The starting design was a nanobody set against a polymerase beta nucleotidyltransferase domain-containing protein.

Target: MEKDLMSRIKKDFDFLRDKREVKAILLYGSYARNEQNIRSDIDICVVAPKLKTPKEFASLLGEIWRNVDANKYDVRIFEELPLYLKMEVIKNHEIIFSVNPYELSYYFYHYRKIWNDQSVNWFEKK

Starting nanobody: QVQLVESGGGLVQAEGSLRLSCLVSGDVPGLDGMGWYRQAPGKQREFVARILLDGDTFYADSVRGRFTISKDNSKKTLYLQMGSLQPEDTAVYYCRLRGFRIYWGQGTQVTVSS

Predicted structure:
């Protein structure tokens, strides 16, 4: 069941592997935590580090929604998320696809550093 | 707080039309899309239509060409214009907003009689 699910997800998102801006595709949320029920959406996060603007995010999302089943999937772009949601993704995910796993790990480490600095500064000001 | 209130449902004859509304109260942090889903008795909830912030629209194959999603930002209202309705369109229709979190309305019943 879980192996079949991962294979299905990889097939459904295979069209993104040819897009140069996409560096990783992650499973996160309840399915990554094994907390899903039969009515849960499958939460997918697409990592595209060079995208910066709402127009760029909407363009990629539009292409994704033209190619994936909205009844199965809820898809987000990592770069568009606020830091706390980025950290939730970083903390608990499965890699569907990654162009370079070492670069992805370094990219995530950057956000972990920002997150830790904010948490320390908040407490130190008290 | 965010509240979504659907309206405009009801009983209509086949080939008829209805317009659903979803009034949004409150701010939705990170709003990036708005849509309609439906659930018929005994079936799973299914996607109907979505509109992105840039105005791009997407439809389930079963409703393409018959339904039109739109929004009015000044009224904070999402619409679904439903035409050429068939008995298979009978369902509870829900509006859904996606921001940093997901928000669902309570639903409005649409019943299409033969």
């Amino acid at each position: 069941m879980e192996k079949d699910l991962m294979s299905r997800i990889k097939k459904d998102f295979d069209f993104l592997r040819d897009k140069r801006e996409v560096k990783a595709i992650l499973l996160y949320g309840s399915y990554a935590r094994n907390e899903q029920n039969i009515r849960s959406d499958i939460d997918i996060c697409v990592v595209a580090p060079k995208l910066k603007t709402p127009k760029e995010f909407a363009s990629l999302l539009g292409e994704i929604w033209r190619n994936v089943d909205a009844n199965k999937y809820d898809v987000r772009i990592f770069e568009e998320l606020p830091l706390y949601l980025k950290m939730e993704v970083i903390k608990n995910h499965e890699i569907i696809f990654s162009v370079n796993p070492y670069e992805l790990s370094y990219y995530f480490y950057h956000y972990r550093k920002i997150w830790n600095d904010q948490s320390v500064n908040w407490f130190e000001k008290k | 707080q965010v509240q979504l209130v659907e309206s405009g449902g009801g009983l209509v004859q086949a080939e008829g039309s209805l317009r659903l509304s979803c009034l949004v109260s409150g701010d939705v942090p990170g709003l990036d899309g708005m849509g309609w889903y439906r659930q018929a008795p005994g079936k799973q909830r299914e996607f109907v239509a979505r509109i992105l912030l840039d105005g791009d629209t997407f439809y389930a194959d079963s409703v393409r060409g018959r339904f039109t999603i739109s929004k009015d930002n000044s009224k904070k209202t999402l619409y679904l214009q439903m035409g050429s309705l068939q008995p298979e369109d009978t369902a509870v229709y829900y509006c859904r907003l996606r921001g940093f979190r997901i928000y669902w309305g309570q639903g409005t019943q649409v019943t299409v009689s033969s």

Numbering is sequential along each chain, not by an antibody scheme. All structures and binding effects here were predicted from modelled interfaces, not measured.

In CDR2, Arg50 and Phe58 lay against target Trp65, and Asp56 paired with target Arg66. In CDR3, Arg96 and Arg98 formed salt bridges with target Asp74, while Phe100 rested on target Pro82 and Leu85. Framework Phe47 met target Ala70 and Asn71. Each mutant was compared with its parent, the best design up to then.

## Mutant 1

The swaps were Leu53→Phe + Gly99→Asp + Phe100→Leu + Arg101→Gly. Leu53 had no steady contact. Gly99 and Phe100 made backbone hydrogen bonds with target Arg76, which Arg101 grazed.

This variant was predicted to bind less tightly than the parent. It had no reliable pose, so contacts could not explain the loss.

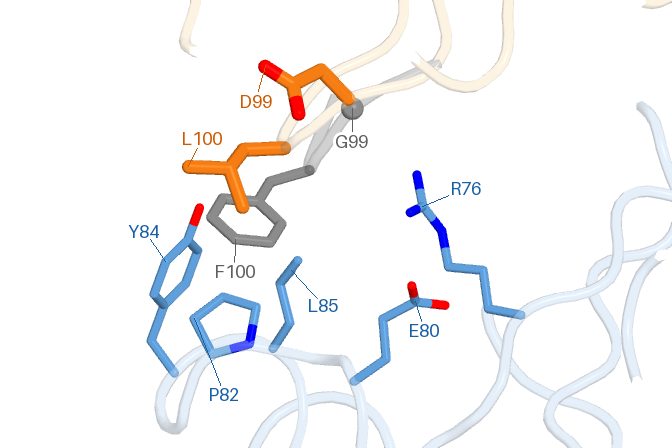
Phe100→Leu and Gly99→Asp overlaid on the parent's pose near target Arg76, Pro82 and Leu85, with old side chains gray, new ones orange and target residues blue. Here and below, any dashes link polar atoms that lie close in one sampled model; only those that persist from model to model count as bonds in the text.

## Mutant 2

Leu52→Tyr + Gly99→Asp + Arg101→Tyr changed the same two CDR3 neighbours of target Arg76, plus a CDR2 leucine that brushed target Ala58, Leu61, Gly62 and Trp65.

Applied to the parent, the set disfavored predicted binding. Placement was again uncertain, and no single swap could be blamed.

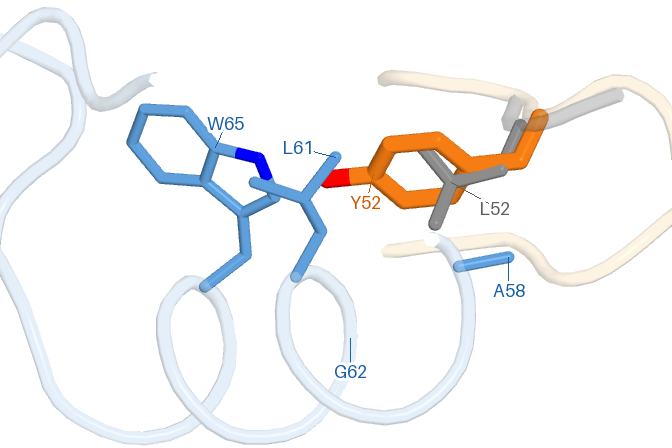
Leu52→Tyr overlaid on the parent's pose beside target Ala58, Leu61, Gly62 and Trp65.

## Mutant 3

In Leu53→Ser + Asp54→Phe + Phe100→Leu, the old Leu53 had no regular partner, Asp54 skimmed target Ala58, and Phe100 touched target Arg76, Pro82 and Leu85.

There was reason to expect stronger binding, and this became the parent. The pose shifted. Phe54 settled against target Pro54, Phe57 and Glu80, Leu100 and Pro29 met target Tyr84, and Asp56 lost its salt bridge. Covering nonpolar helix surface plausibly helped, though the three swaps were not separated.

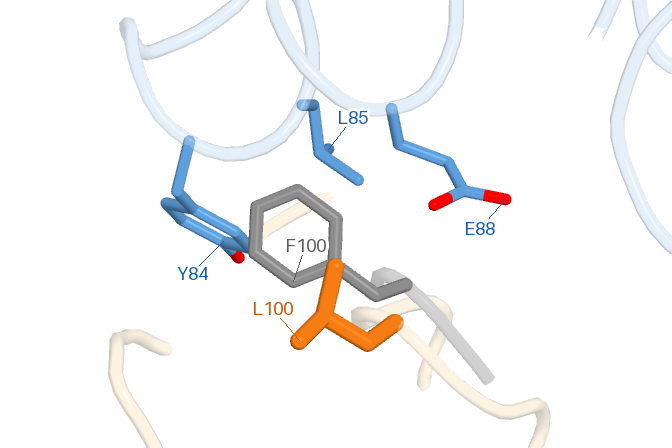
Phe100→Leu near target Tyr84, Leu85 and Glu88, with the old binder overlaid on the new pose.

## Mutant 4

Leu52→Tyr came alone. In the shifted pose, the leucine only just reached target Leu61 and Arg76.

The swap made predicted binding much stronger and was kept. Tyr52 pressed against both residues and hydrogen-bonded to target Trp65 and the backbone of target Val75. Its ring probably filled underused space while its hydroxyl anchored it. The same swap had been in mutant 2, with different companions and a different parent.

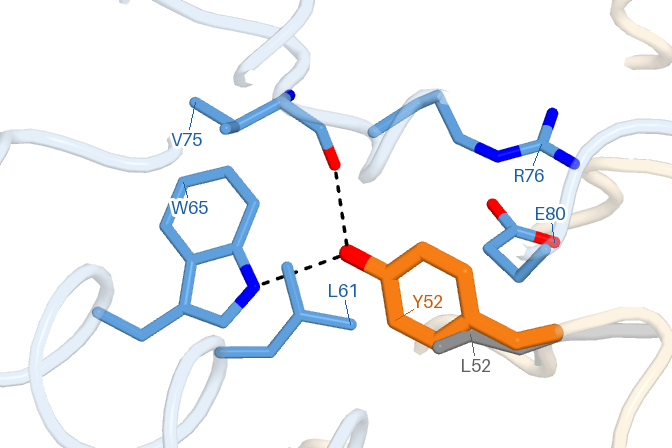
Leu52→Tyr among target Leu61, Trp65, Val75 and Arg76.

## Mutant 5

The swaps were Pro29→Leu + Phe54→Ser + Gly99→Asp + Arg101→Gly. Pro29 lay on target Tyr84, and Phe54 covered target Pro54, Phe57, Ala58, Leu61 and Glu80. Gly99 grazed target Tyr84 and Leu85, while Arg101 paired with target Glu35 near target Arg33.

The variant was predicted to bind far less tightly and had no dependable pose. Losing the Phe54 ring was a plausible cause, but it was not isolated here.

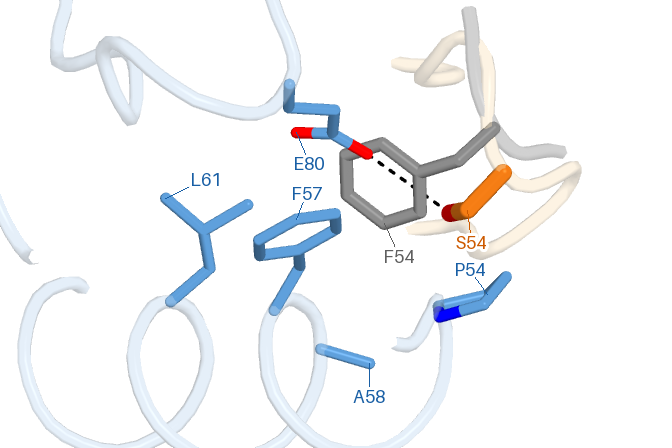
Phe54→Ser beside target Pro54, Phe57, Ala58, Leu61 and Glu80.

## Mutant 6

Gly99→Asp, by itself, put a side chain where CDR3 had lightly touched target Tyr84 and Leu85.

It favored binding in the model and was carried forward. Asp99 leaned on target Tyr84 and hydrogen-bonded to it, which likely explains the gain. All three earlier sets containing this swap had lost, so a losing set can hide a useful member.

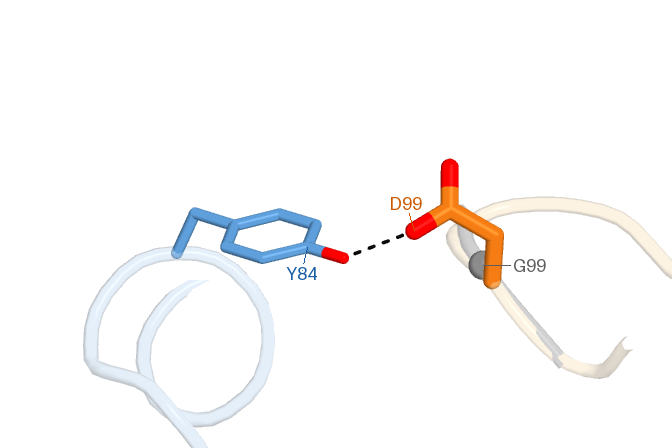
Gly99→Asp next to target Tyr84.

## Mutant 7

Tyr52→Gly removed the side chain touching target Leu61, Trp65, Val75 and Arg76.

Weaker binding was expected. Gly52 held no steady contact, Ser53 lost a hydrogen bond to target Glu80, and Phe54 came off target Ala58 and Leu61. The tyrosine appeared to support its neighbours as well.

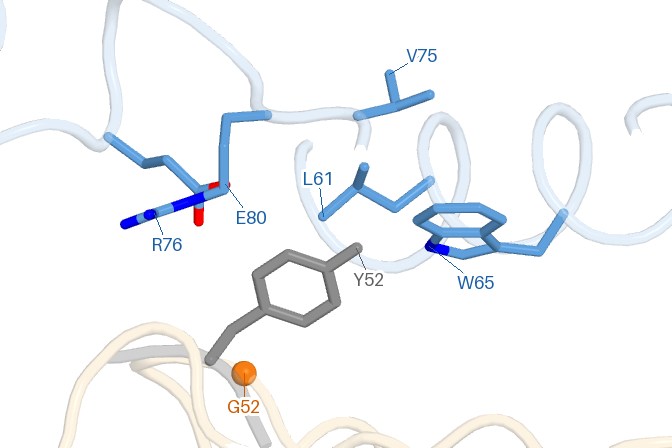
Tyr52→Gly among target Leu61, Trp65, Val75 and Arg76.

## Mutant 8

Pro29→Val + Asp32→Glu + Tyr52→Phe + Asp56→Glu spanned CDR1 and CDR2. Pro29 met target Tyr84, Asp32 brushed target Arg76 and Pro82, Tyr52 made its two hydrogen bonds, and Asp56 rested on target Ala58.

Together they made computed binding much weaker. Glu32 gained a salt bridge to target Arg76, and Val29 and Glu56 kept their predecessors' contacts. However, Phe52 lacked both hydrogen bonds, and Ser53, Phe54 and Leu100 each lost a partner. The new bridge apparently could not make up for these losses.

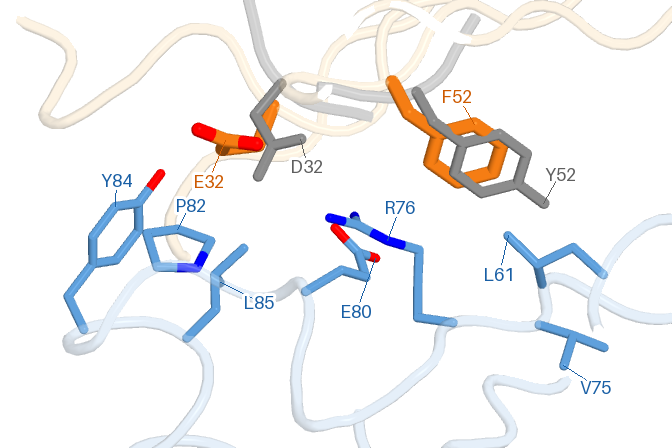
Tyr52→Phe and Asp32→Glu near target Leu61, Arg76, Pro82 and Tyr84.

## Mutant 9

The swaps were Asp32→Gly + Gly33→Thr + Asp56→Ala + Ile102→Thr. Asp32 and Gly33 lightly touched target Arg76, Asp56 sat on target Ala58, and Ile102 skimmed target Asp43.

This variant was predicted to bind far more tightly and became the parent. Thr33 hydrogen-bonded to target Arg76, Ala56 stayed on target Ala58, and Gly32 and Thr102 had no lasting contacts. Shedding two carboxylates that lacked salt bridges may have lowered the cost of stripping away water, but no swap could be credited individually.

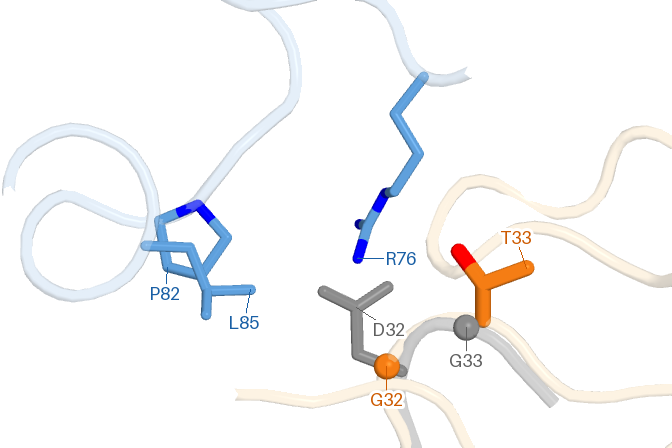
Asp32→Gly and Gly33→Thr near target Arg76, Pro82 and Leu85.

## Mutant 10

Next came Arg50→Thr + Phe54→Met + Ala56→Leu + Arg96→Tyr. Both arginines paired with target Asp74, with Arg50 also on target Trp65 and Arg96 also bridging to target Asp41. Phe54 covered the helix around target Phe57, and Ala56 met target Ala58.

The set strongly disfavored predicted binding. Thr50 and Tyr96 found no steady partners, and Met54 only grazed the helix. Lost charge pairing and ring contact probably outweighed the gains, which included Leu56 reaching target Leu61 and Arg98 pairing with target Asp41.

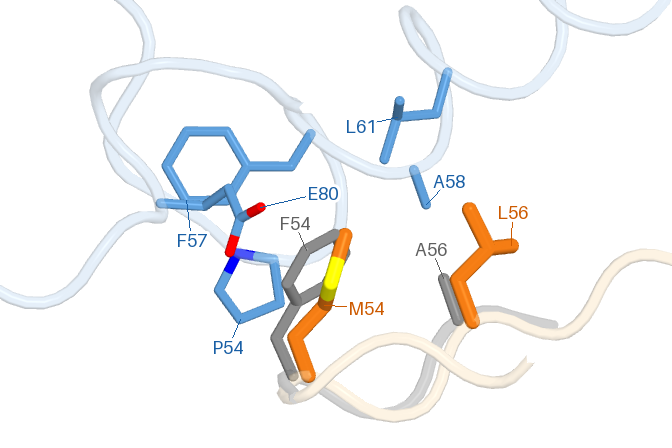
Phe54→Met and Ala56→Leu along target Pro54, Phe57, Ala58 and Leu61.

## Mutant 11

Thr33→Ile replaced the CDR1 residue hydrogen-bonded to target Arg76.

Binding was expected to be neither stronger nor weaker, and the parent stayed. Ile33 lay against the arginine instead, suggesting that either branched side chain served and the hydrogen bond was dispensable.

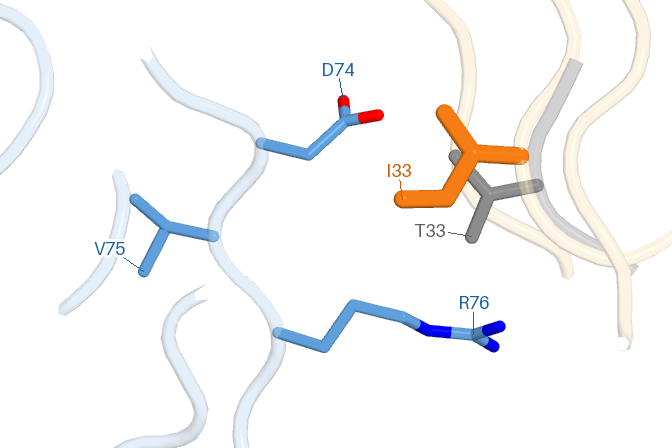
Thr33→Ile beside target Asp74, Val75 and Arg76.

## Mutant 12

Phe54→Asp restored the starting residue where the ring had covered target Pro54, Phe57, Ala58, Leu61 and Glu80.

It made modelled binding weaker. Asp54 stayed against only target Pro54 and brought a negative charge close to target Glu80. Lost nonpolar contact and repulsion probably both contributed.

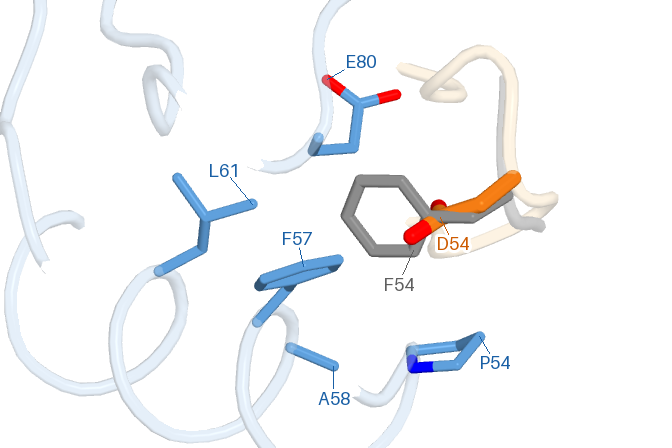
Phe54→Asp beside target Pro54, Phe57, Ala58, Leu61 and Glu80.

## Mutant 13

Tyr52→Phe removed just the hydroxyl that bonded to target Trp65 and Val75.

The variant was predicted to bind less tightly. The ring still met target Leu61 and Arg76, but both hydrogen bonds vanished, as did the Ser53 bond to target Glu80 and the Phe54 contact with target Ala58. This pointed to the hydroxyl itself being valuable.

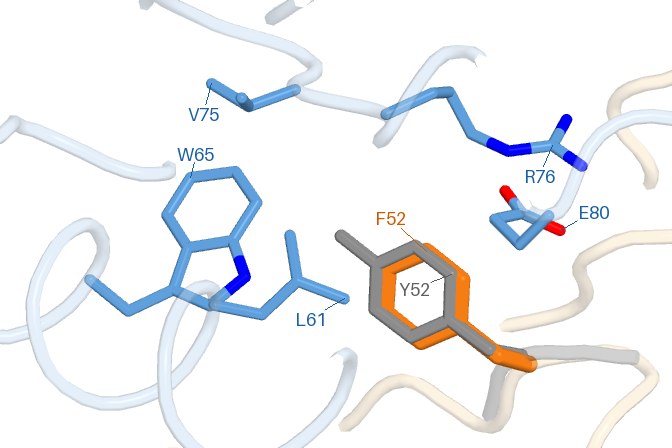
Tyr52→Phe among target Leu61, Trp65, Val75 and Arg76.

## Mutant 14

In Arg50→Phe + Ala56→Ser + Leu100→Ile, the old residues touched target Trp65 and Asp74, target Ala58, and target Tyr84, Leu85 and Glu88, respectively.

Applied to the parent, these swaps disfavored computed binding. Ile100 kept the leucine's contacts, while Ser56 sat more loosely. Phe50 retained target Trp65 but lost the salt bridge, a possible cause even though Arg98 picked up target Asp74.

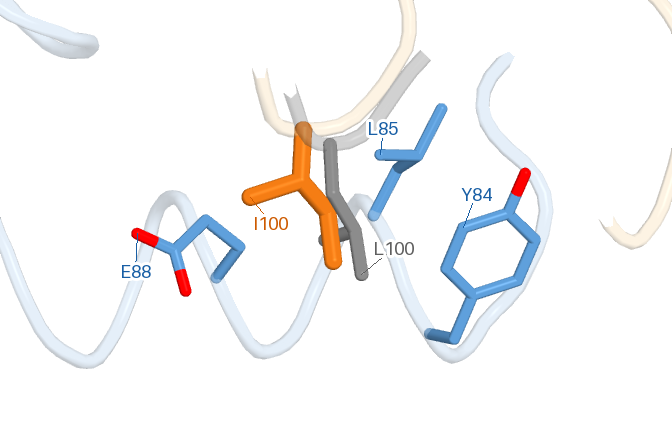
Leu100→Ile against target Tyr84, Leu85 and Glu88.

## Mutant 15

Tyr52→Asn put a short amide in place of the ring and hydroxyl that engaged target Leu61, Trp65, Val75 and Arg76.

There was reason to expect much weaker binding. Asn52 merely brushed target Leu61, probably too short to reach the hydrogen-bond partners. The contacts did not explain why the drop exceeded glycine's, which came from an earlier parent.

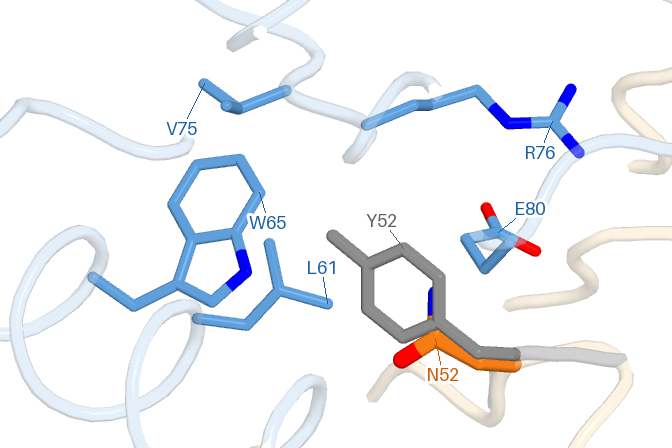
Tyr52→Asn among target Leu61, Trp65, Val75 and Arg76.

## Mutant 16

Pro29→Ile changed the CDR1 residue resting on target Tyr84.

It made predicted binding essentially no different, and the parent stayed. Ile29 kept the contact, so proline's rigid ring seemed unnecessary.

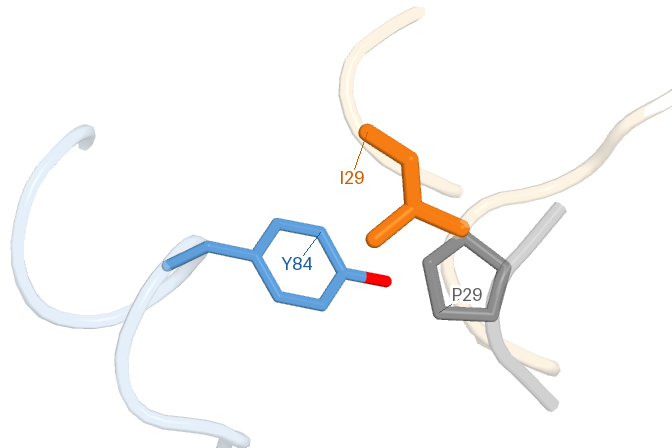
Pro29→Ile against target Tyr84.

## What the target wants

The best design overall was mutant 9, which also carried the swaps from mutants 3, 4 and 6. It had a confidently modelled interface and was predicted to bind far better than the start.

Final nanobody: QVQLVESGGGLVQAEGSLRLSCLVSGDVPGLGTMGWYRQAPGKQREFVARIYSFGATFYADSVRGRFTISKDNSKKTLYLQMGSLQPEDTAVYYCRLRDLRTYWGQGTQVTVSS

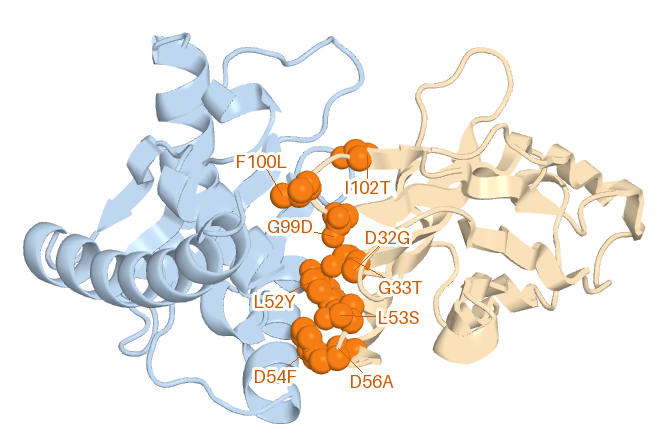
The whole final complex, with the target pale blue, the binder pale orange and side chains changed from the start as orange spheres.

The predictions most clearly favored tyrosine at binder position 52, with its ring against target Leu61 and Arg76 and its hydroxyl reaching target Trp65 and Val75. They also favored a large nonpolar ring at 54 over the target Pro54–Leu61 helix, and aspartate at 99 beside target Tyr84.

With less direct evidence, they supported arginines at 50 and 96 facing target Asp74 and Asp41, alanine at 56, and leucine at 100 against target Tyr84 and Leu85. Positions 29 and 33 both tolerated isoleucine.

The changes to avoid, by these predictions, were shrinking residue 52 or removing its hydroxyl, putting an acid at 54 near target Glu80, and probably giving up the arginines that faced the target's aspartates.